# Designing a minibinder against an ESAT-6-like protein

The target is an ESAT-6-like protein from Actinomycetaceae.

Target sequence: MSVFHVDSQQVALAATTADRSAASIRAEVAQMMSFLQGLEASWSGAAAQSFQSVLEQWRVTQAQVDESLSLISAHLQQASHTYAEAEQSATSLFG

Starting binder: SKSAADLLKESLKEYRPLVEEQKEINPKLIAAAAAAFPEKEGGDELIEEAKKSLEKLAGKQERFLDAQEKV

Predicted starting complex, target first:
């Protein structure tokens, strides 16, 4: 086993796991928002406005988290293809 | 030029501070909800469910970071 050879199947599994994690995170966000939206029967008063402001800050940050997760998954997919190509080239050199 | 591993490391560097920011906002969100909707019928239960959901979310984000940093 080459010490310097990254296993492309391990990277591909990481990419699949990242996609699954992103979907699970999105589902949890939707569930959490459902609970908080149940509280928003009326948007009035200073306390309700303060809550809405914090909720918007939370939503903006979560959108950035979601975008970052998507980039990580895409980069893992790209890496798995690159390493699979390198493994295939190395195999043909020895075959 | 940047390798796939370098691009991944850069993405993880961007992800970690966002997760940390989210974890700071989470308790503020729960506190603001409690202040805005105290003792409303069903409100305490909804706030507790939201808190549990936020805890699950934070855990998923942390486990994702731990798993990817080992790759």
């Amino acid at each position: 086993m080459s010490v310097f050879h990254v296993d492309s199947q391990q990277v591909a599994l990481a990419a699949t796991t990242a996609d699954r994690s992103a979907a699970s995170i999105r589902a949890e966000v939707a569930q959490m928002m459902s609970f908080l939206q149940g509280l928003e029967a009326s948007w009035s008063g200073a306390a309700a406005q303060s809550f809405q402001s914090v909720l918007e800050q939370w939503r903006v940050t979560q959108a950035q988290v979601d975008e970052s997760l998507s980039l990580i998954s895409a980069h893992l997919q790209q890496a798995s293809h690159t390493y699979a190509e390198a493994e295939q080239s190395a195999t043909s050199l020895f075959g | 030029s940047k390798s796939a591993a370098d691009l991944l490391k850069e993405s993880l560097k961007e992800y970690r501070p966002l997760v940390e920011e989210q974890k700071e906002i989470n308790p503020k969100l729960i506190a603001a909800a409690a202040a805005a909707f105290p003792e409303k019928e069903g409100g305490d239960e909804l706030i507790e469910e939201a808190k549990k959901s936020l805890e699950k979310l934070a855990g998923k984000q942390e486990r994702f970071l731990d798993a990817q940093e080992k790759v």

Every structure and outcome here is a computer prediction, and none has been measured.

1. What happens when the binder takes the swaps Y15Q, Q22Y, I47L and K60H? Tyr15 lies against the target's Val65, Ser68, Leu69 and Ile72, Gln22 against its Trp58, Thr61 and Gln62, and Ile47 against its Leu39, while Lys60 bonds to its Ser24 and Glu28. The set is predicted to be harmful, so the starting binder remains the working design. Gln15 and Tyr22 make new hydrogen bonds and Leu47 keeps its partner, but position 15 leaves the target's Leu69 and His60 forms no salt bridge. Polar bonds may be poor payment for an aromatic ring on a greasy patch.

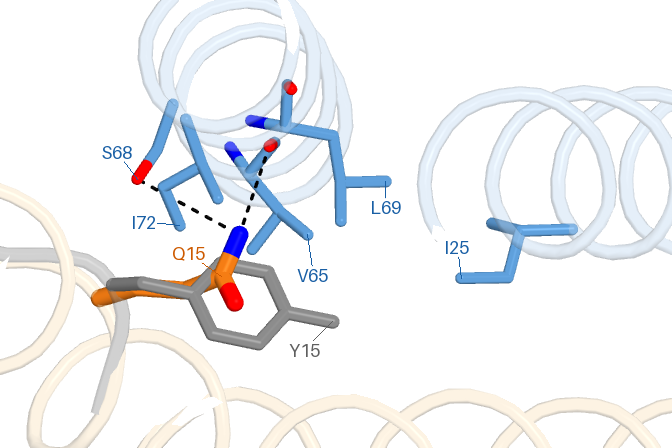
Y15Q near the target's Val65, Ser68, Leu69 and Ile72, with the old side chain gray, the new one orange and target residues blue. Each close-up shows one of several predicted models, with close polar atoms joined by dashes; some don't hold up in repeat predictions, and the text doesn't count them.

2. How does the binder fare with L18W, E49V, L54F and V71I? In that order, the old residues touch the target's Gln64 and Val65, its Phe35, its Met32 and Trp58, and its Ala14. This trial comes out behind in the prediction. Trp18 retains only Gln64, Val49 and Ile71 make no lasting contact, and the binder's Lys60 loses its salt bridge. Phe54 keeps the same partners, so the larger side chains seem to add bulk without reaching more of the target.

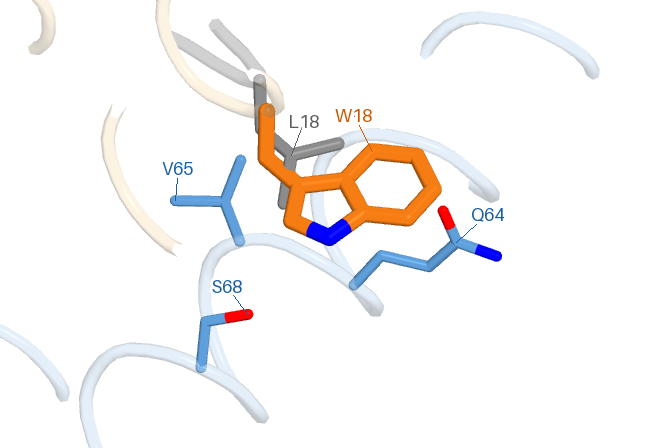
L18W beside the target's Gln64, Val65 and Ser68.

3. What about E49V with S53L, both on the binder's second helix? Glu49 rests on the target's Phe35, and Ser53 touches its Met32 and hydrogen-bonds to its Glu28. Predicted binding is essentially unchanged, and the working design stays. Neither new residue holds a steady contact, which suggests that the original contacts contribute little, hydrogen bonds included.

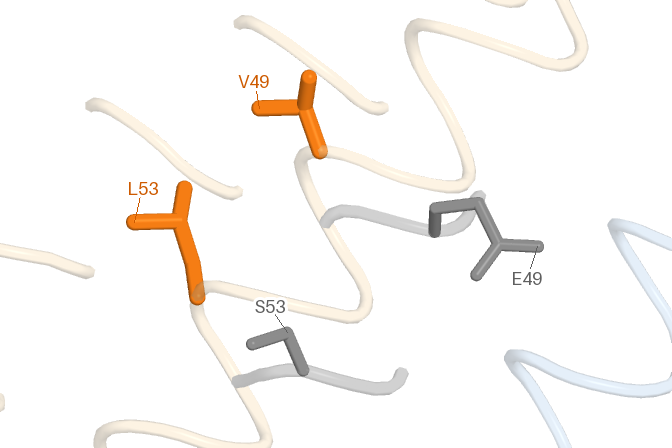
S53L and E49V, with the old binder laid onto the new pose and no target residue near enough to draw.

4. Where do L12I, A32K, A36I and L46M lead? The binder's Leu12 meets the target's Ile72, Ala32 its Phe51 and Val54, Ala36 its Ala47, and Leu46 its Phe35, Gly38 and Leu39. The predicted effect is negative. Ile12 keeps its partner, Lys32 adds a hydrogen bond to the target's Ser50, Ile36 reaches its Trp43, and Met46 lets go of its Gly38. The alanines may suit a place where the helices run close, so that longer side chains gain contacts at the expense of fit.

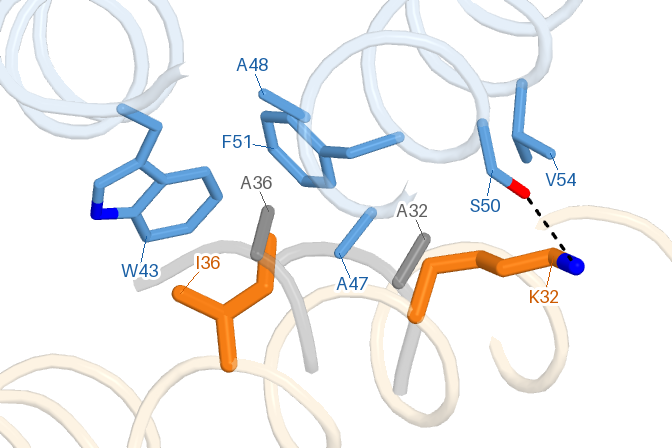
A36I and A32K among the target's Trp43, Ala47, Ser50, Phe51 and Val54.

5. Suppose the swaps are Y15W, L29A, A32V and I47V: what follows? The binder's Leu29 nestles among the target's Leu36, Phe51, Val54, Leu55 and Trp58. Tyr15 covers the target's patch from Val65 to Ile72, Ala32 its Phe51 and Val54, and Ile47 its Leu39. Predicted binding is sharply reduced. The complex cannot be modelled reliably, so there are no new contacts to read. Emptying the pocket at 29 is a plausible cause, as is crowding at 15.

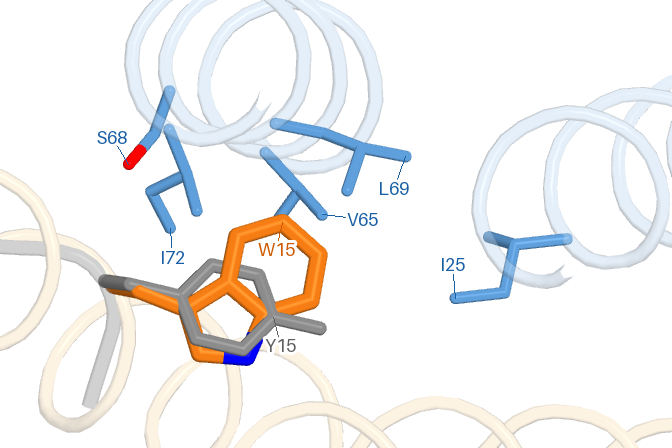
Y15W with the target's Val65, Ser68, Leu69 and Ile72.

6. What do A4E, A36L, E49S and L54F do together? The binder's Ala4 touches the target's Ala79, Ala36 its Ala47, Glu49 its Phe35, and Leu54 its Met32 and Trp58. They are predicted to diminish binding. Glu4 adds the target's Gln78 and Leu36 spreads onto its Trp43, Ala48 and Phe51, while Ser49 loses contact and Phe54 gains nothing. The binder's Ala32 also slips off the target's Val54, perhaps because the bulk at 36 wedges the helices apart.

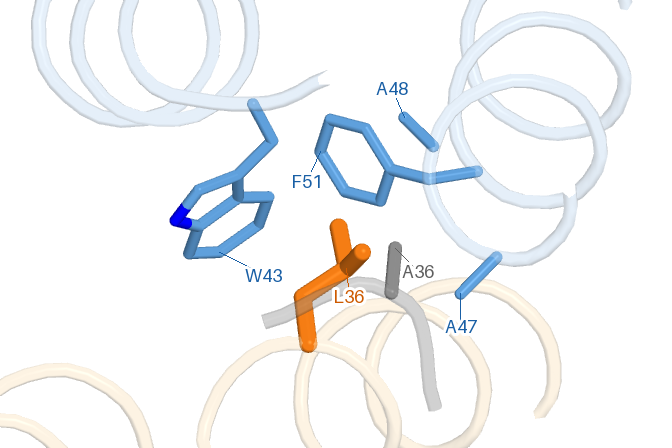
A36L facing the target's Trp43, Ala47, Ala48 and Phe51.

7. How do I25A, A33E, L54W and L57A play out? The binder's Ile25, Leu54 and Leu57 all press on the target's Trp58, with Leu57 also reaching its Ile25, Glu28 and Val29. The binder's Ala33 faces the target's Phe51. This trial falls far behind in the prediction, with no dependable structure. The swaps strip carbon from around Trp58, introduce a large ring beside it and put a charge against Phe51, any of which could spoil a hydrophobic core.

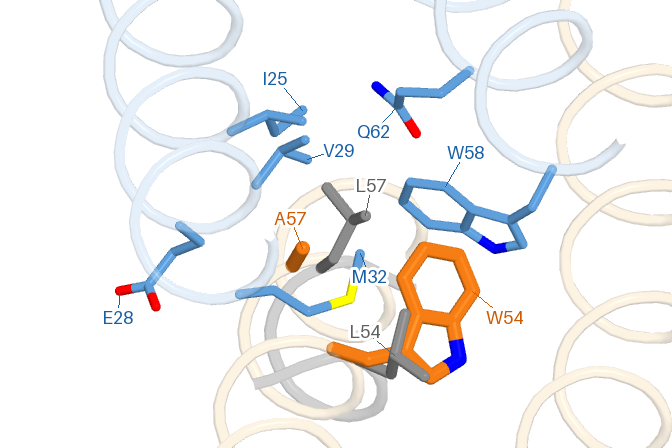
L57A and L54W near the target's Ile25, Glu28, Val29, Met32 and Trp58.

8. What is the effect of L7Y and L46K? The binder's Leu7 leans on the target's His75, and Leu46 on its Phe35, Gly38 and Leu39. The pair is predicted to be harmless, though it does not displace the working design. Tyr7 still meets His75, and Lys46 keeps only Phe35. These sites probably lie at the rim, where a polar tip can reach water.

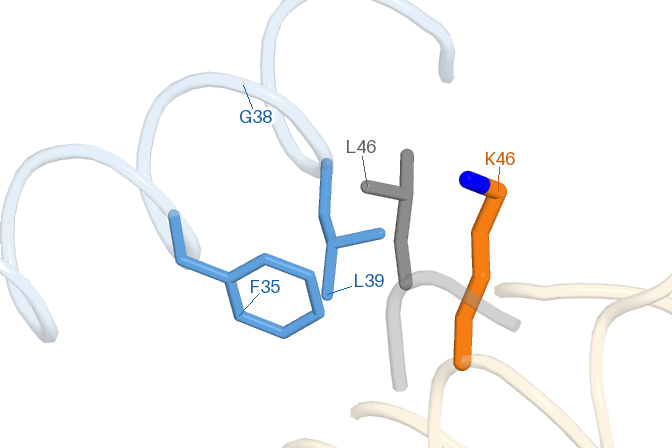
L46K alongside the target's Phe35, Gly38 and Leu39.

9. And E14L with L54F? The binder's Glu14 only grazes the target's Ser68, while Leu54 sits against its Met32 and Trp58. Predicted binding is reduced. Both new residues keep those partners, the binder's Tyr15 gains a backbone hydrogen bond with Ser68, and its Lys60 loses the salt bridge. Phe54 has now appeared in three trials that came out behind, so its ring may fit poorly, although it is never tested alone.

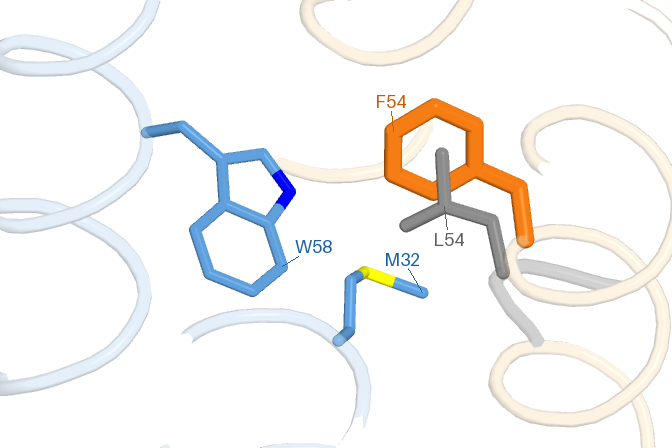
L54F against the target's Met32 and Trp58.

10. What comes of A32V and K60G? The binder's Ala32 touches the target's Phe51 and Val54, and Lys60 has a hydrogen bond to its Ser24 and a salt bridge to its Glu28. The predicted effect is about neutral, and neither swap is kept. Val32 holds the same partners, while Gly60 has none. The salt bridge therefore looks dispensable, and its loss is a weak explanation for trials 1, 2 and 9.

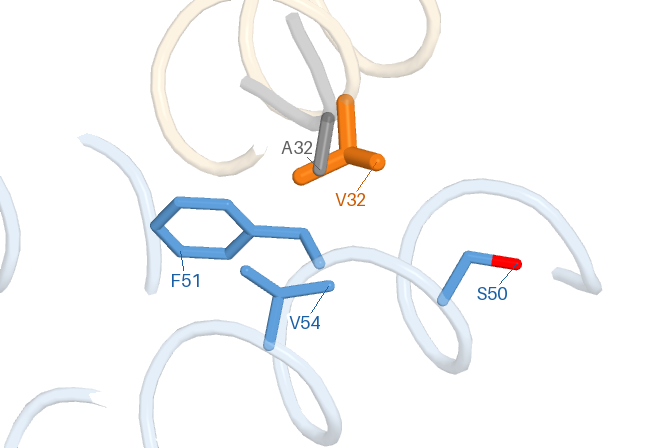
A32V next to the target's Ser50, Phe51 and Val54.

11. How does the binder respond to L18A and G43P? Leu18 lies on the target's Gln64 and Val65, and Gly43 just brushes its Leu39. The prediction comes out roughly level, leaving the working design as it is. Ala18 and Pro43 keep those contacts, and the binder's Gln22 gains a hydrogen bond to the target's Thr61. Position 18 apparently has no need of a large hydrophobic side chain.

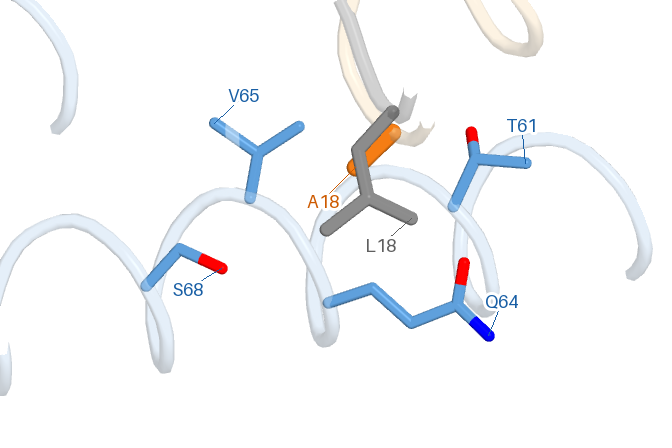
L18A near the target's Thr61, Gln64, Val65 and Ser68.

12. What would L29I, G43V and Q68K do? The binder's Leu29 fills the pocket lined by the target's Leu36, Phe51, Val54, Leu55 and Trp58. Gly43 skims the target's Leu39, and Gln68 its Ala14, Ala18 and Leu76. The combination is predicted to be harmful. Val43 settles onto Leu39 and Lys68 has no steady partner, while Ile29 loses Phe51 and Leu55. Isoleucine is the same size as leucine but branches nearer the backbone, so it may fill this pocket less well.

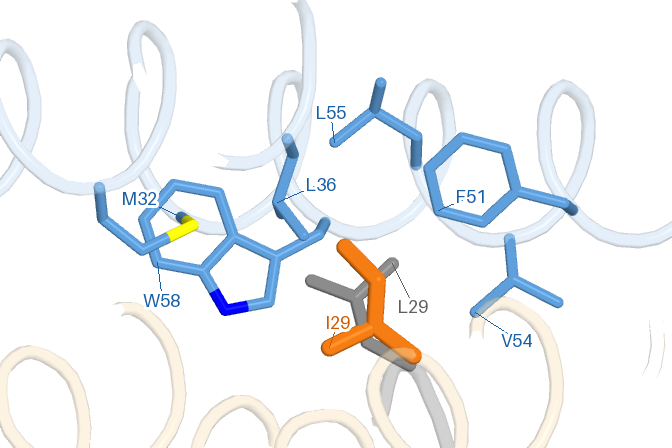
L29I amid the target's Leu36, Phe51, Val54, Leu55 and Trp58.

13. What if the binder's first helix takes L7H, E21T, Q22Y and A32Y? Leu7 contacts the target's His75, Glu21 its Thr61, Gln22 its Trp58, Thr61 and Gln62, and Ala32 its Phe51 and Val54. The predicted effect is strongly negative, and the model finds no convincing placement. Tyrosine may be too large for position 32, which accepted valine. Tyr22 is also suspect, having featured in trial 1.

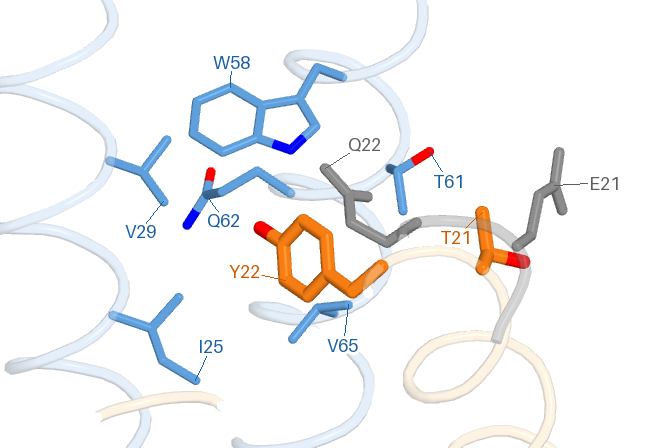
Q22Y and E21T by the target's Trp58, Thr61, Gln62 and Val65.

14. How do A5L and L18K compare with the working design? The binder's Ala5 is at the edge of contact with the target's Tyr83, and Leu18 rests on its Gln64 and Val65. The pair is predicted to boost binding, and it becomes the working design. Leu5 still only grazes Tyr83. Lys18 stays on Gln64 and hydrogen-bonds to the target's Ser68, while the binder's Val19 picks up Val65. A long side chain with a polar tip may suit this partly polar edge, though the two swaps share the credit.

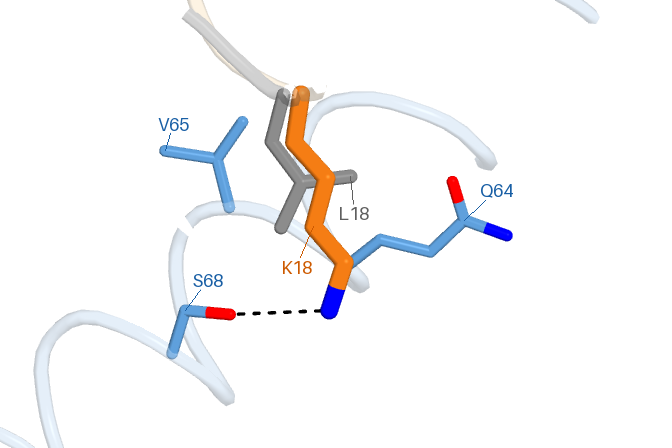
L18K with the target's Gln64, Val65 and Ser68.

15. With Leu5 and Lys18 in place, what do A4G, A33V, A35G and V71I bring? The binder's Ala4 meets the target's Gln78 and Ala79, and Ala33 its Phe51. Ala35 lightly touches the target's Ala47, and Val71 its Ala14 and Leu76. The variant comes out behind in the prediction. Val33 adds the target's Leu39 and Ile71 firms up on Ala14, but the glycines hardly touch anything, and the binder's Ala32 and Ala36 each lose a partner. Glycine may loosen the helix, or Val33 may push it outward.

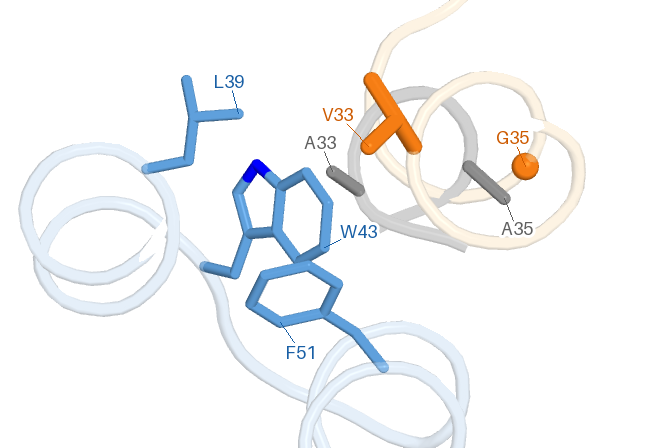
A33V and A35G near the target's Leu39, Trp43 and Phe51.

16. What follows from F37L, K40D, Q61A and Q68L? In the binder's loop, Phe37 lies on the target's Leu39 and Phe51, and Lys40 has no regular partner. Gln61 brushes the target's Ile25, Gln62 and Val65, and Gln68 its Ala14, Ala18, Ile72 and Leu76. These swaps are predicted to diminish binding greatly. Leu37 trades Phe51 for the target's Trp43, Asp40 stays free, Ala61 grazes only Ile25, and Leu68 settles on Leu76. Farther off, the binder's Tyr15 loses Val65 and its bonds to the target's Glu28 weaken. Losing the ring at 37 may shift the binder, but the contacts do not single out a cause.

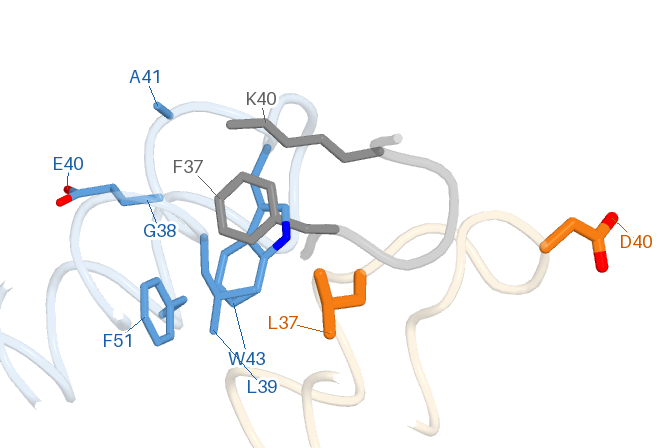
F37L and K40D beside the target's Leu39, Glu40, Trp43 and Phe51.

17. What about L29F and S53Y? The binder's Leu29 occupies the pocket between the target's Phe51 and Trp58, and Ser53 bonds to its Glu28 and touches its Met32 and Phe35. Predicted binding drops steeply. Phe29 loses Trp58, Tyr53 lies on the target's Glu28, Gln31 and Met32 without the hydrogen bonds, and the binder's Leu46, Ile47 and Ala50 all lose contacts. Those bonds seemed expendable in trial 3, so the likelier trouble is that one or both rings pry the second helix away.

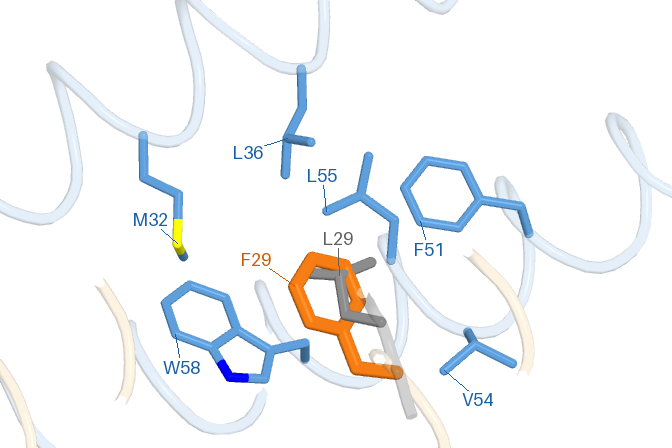
L29F among the target's Leu36, Phe51, Val54, Leu55 and Trp58.

18. How do A4P, S11Q and E49K fare? The binder's Ala4 touches the target's Gln78 and Ala79, Ser11 meets its Ile72 and hydrogen-bonds to its His75, and Glu49 rests on its Phe35. The trio is predicted to be helpful and joins the working design. Pro4 lies on the target's Ala79 and Thr82, Gln11 gives up the hydrogen bond to lie along its Leu71 and His75, and Lys49 keeps Phe35. Proline is often comfortable in a helix's first turn, and glutamine reaches farther than serine, but which swap matters is unresolved.

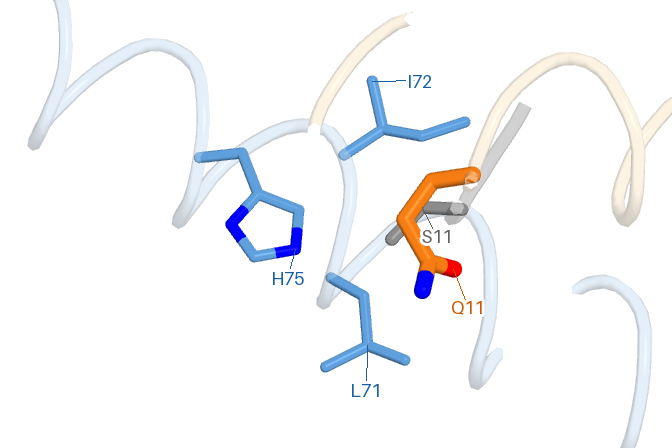
S11Q beside the target's Leu71, Ile72 and His75.

19. What do L8F, Y15F, K56R and L57I make of that design? The binder's Leu8 touches the target's Ile72 and Leu76, Tyr15 its Val65, Ser68, Leu69 and Ile72, Lys56 its Glu28, and Leu57 its Ile25, Glu28, Val29 and Trp58. Predicted binding is improved, and all four swaps are kept. Both phenylalanines retain their partners, Arg56 forms a salt bridge with Glu28, and Ile57 gives up only Ile25. The binder's Gln11 and Gln68 gain hydrogen bonds to the target's Ser68 and the backbone of its Ala14, respectively. Plain rings may better suit the greasy surface around Ile72, though no swap is isolated.

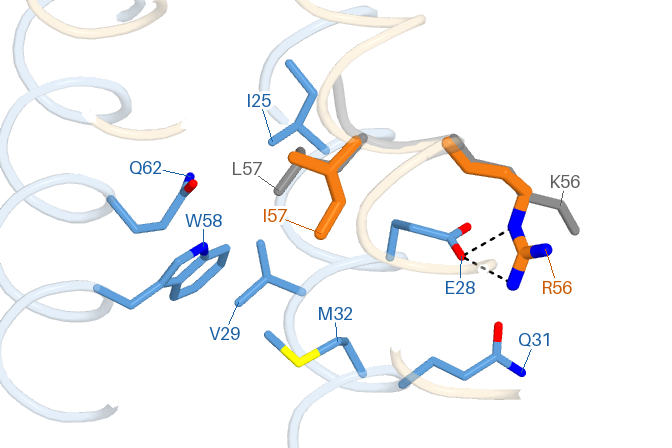
L57I and K56R near the target's Ile25, Glu28, Val29 and Trp58.

The best design is that of trial 19, which carries A4P, A5L, L8F, S11Q, Y15F, L18K, E49K, K56R and L57I. It comes out far ahead of the starting binder in the prediction, with a confidently modelled interface.

Final binder: SKSPLDLFKEQLKEFRPKVEEQKEINPKLIAAAAAAFPEKEGGDELIEKAKKSLERIAGKQERFLDAQEKV

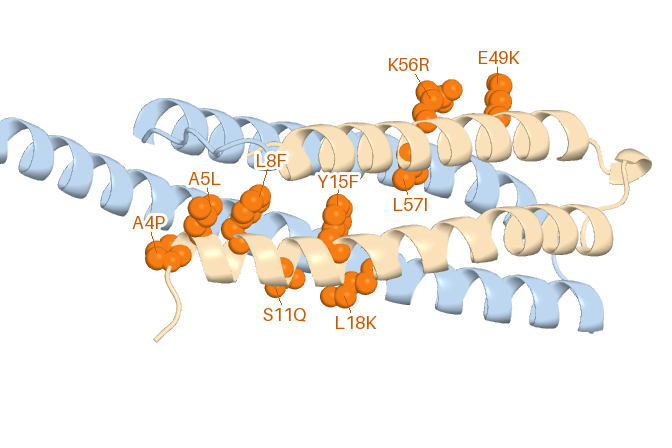
The final complex, with the target pale blue, the binder pale orange and the side chains that differ from the start as orange spheres.

What, then, does this target want? The predictions favor a closely fitted hydrophobic stripe along two binder helices. Leucine at binder position 29 fills the pocket formed by the target's Leu36, Phe51, Val54, Leu55 and Trp58. Medium aliphatic side chains at binder positions 25, 54 and 57 surround Trp58, with a hydrogen bond from the binder's Asn26. Phenylalanines at binder positions 8, 15 and 64 cover the surface around the target's Ile72, and another at 37 caps its Leu39 and Phe51.

At the edges, the predictions favor long polar side chains: the binder's Gln11 and Lys18 near the target's Ser68, and Arg56 opposite its Glu28. Binder positions 7, 46, 49 and 60 look more forgiving.

Because the swaps always come in groups, the cautions are inferences. The predictions favor keeping binder positions 32, 33 and 36 small, and avoiding aromatic rings at 22, 29, 53 and 54, alanine in the core, and glutamine or tryptophan at 15. Throughout, fit appears to matter more for predicted binding than extra contacts do.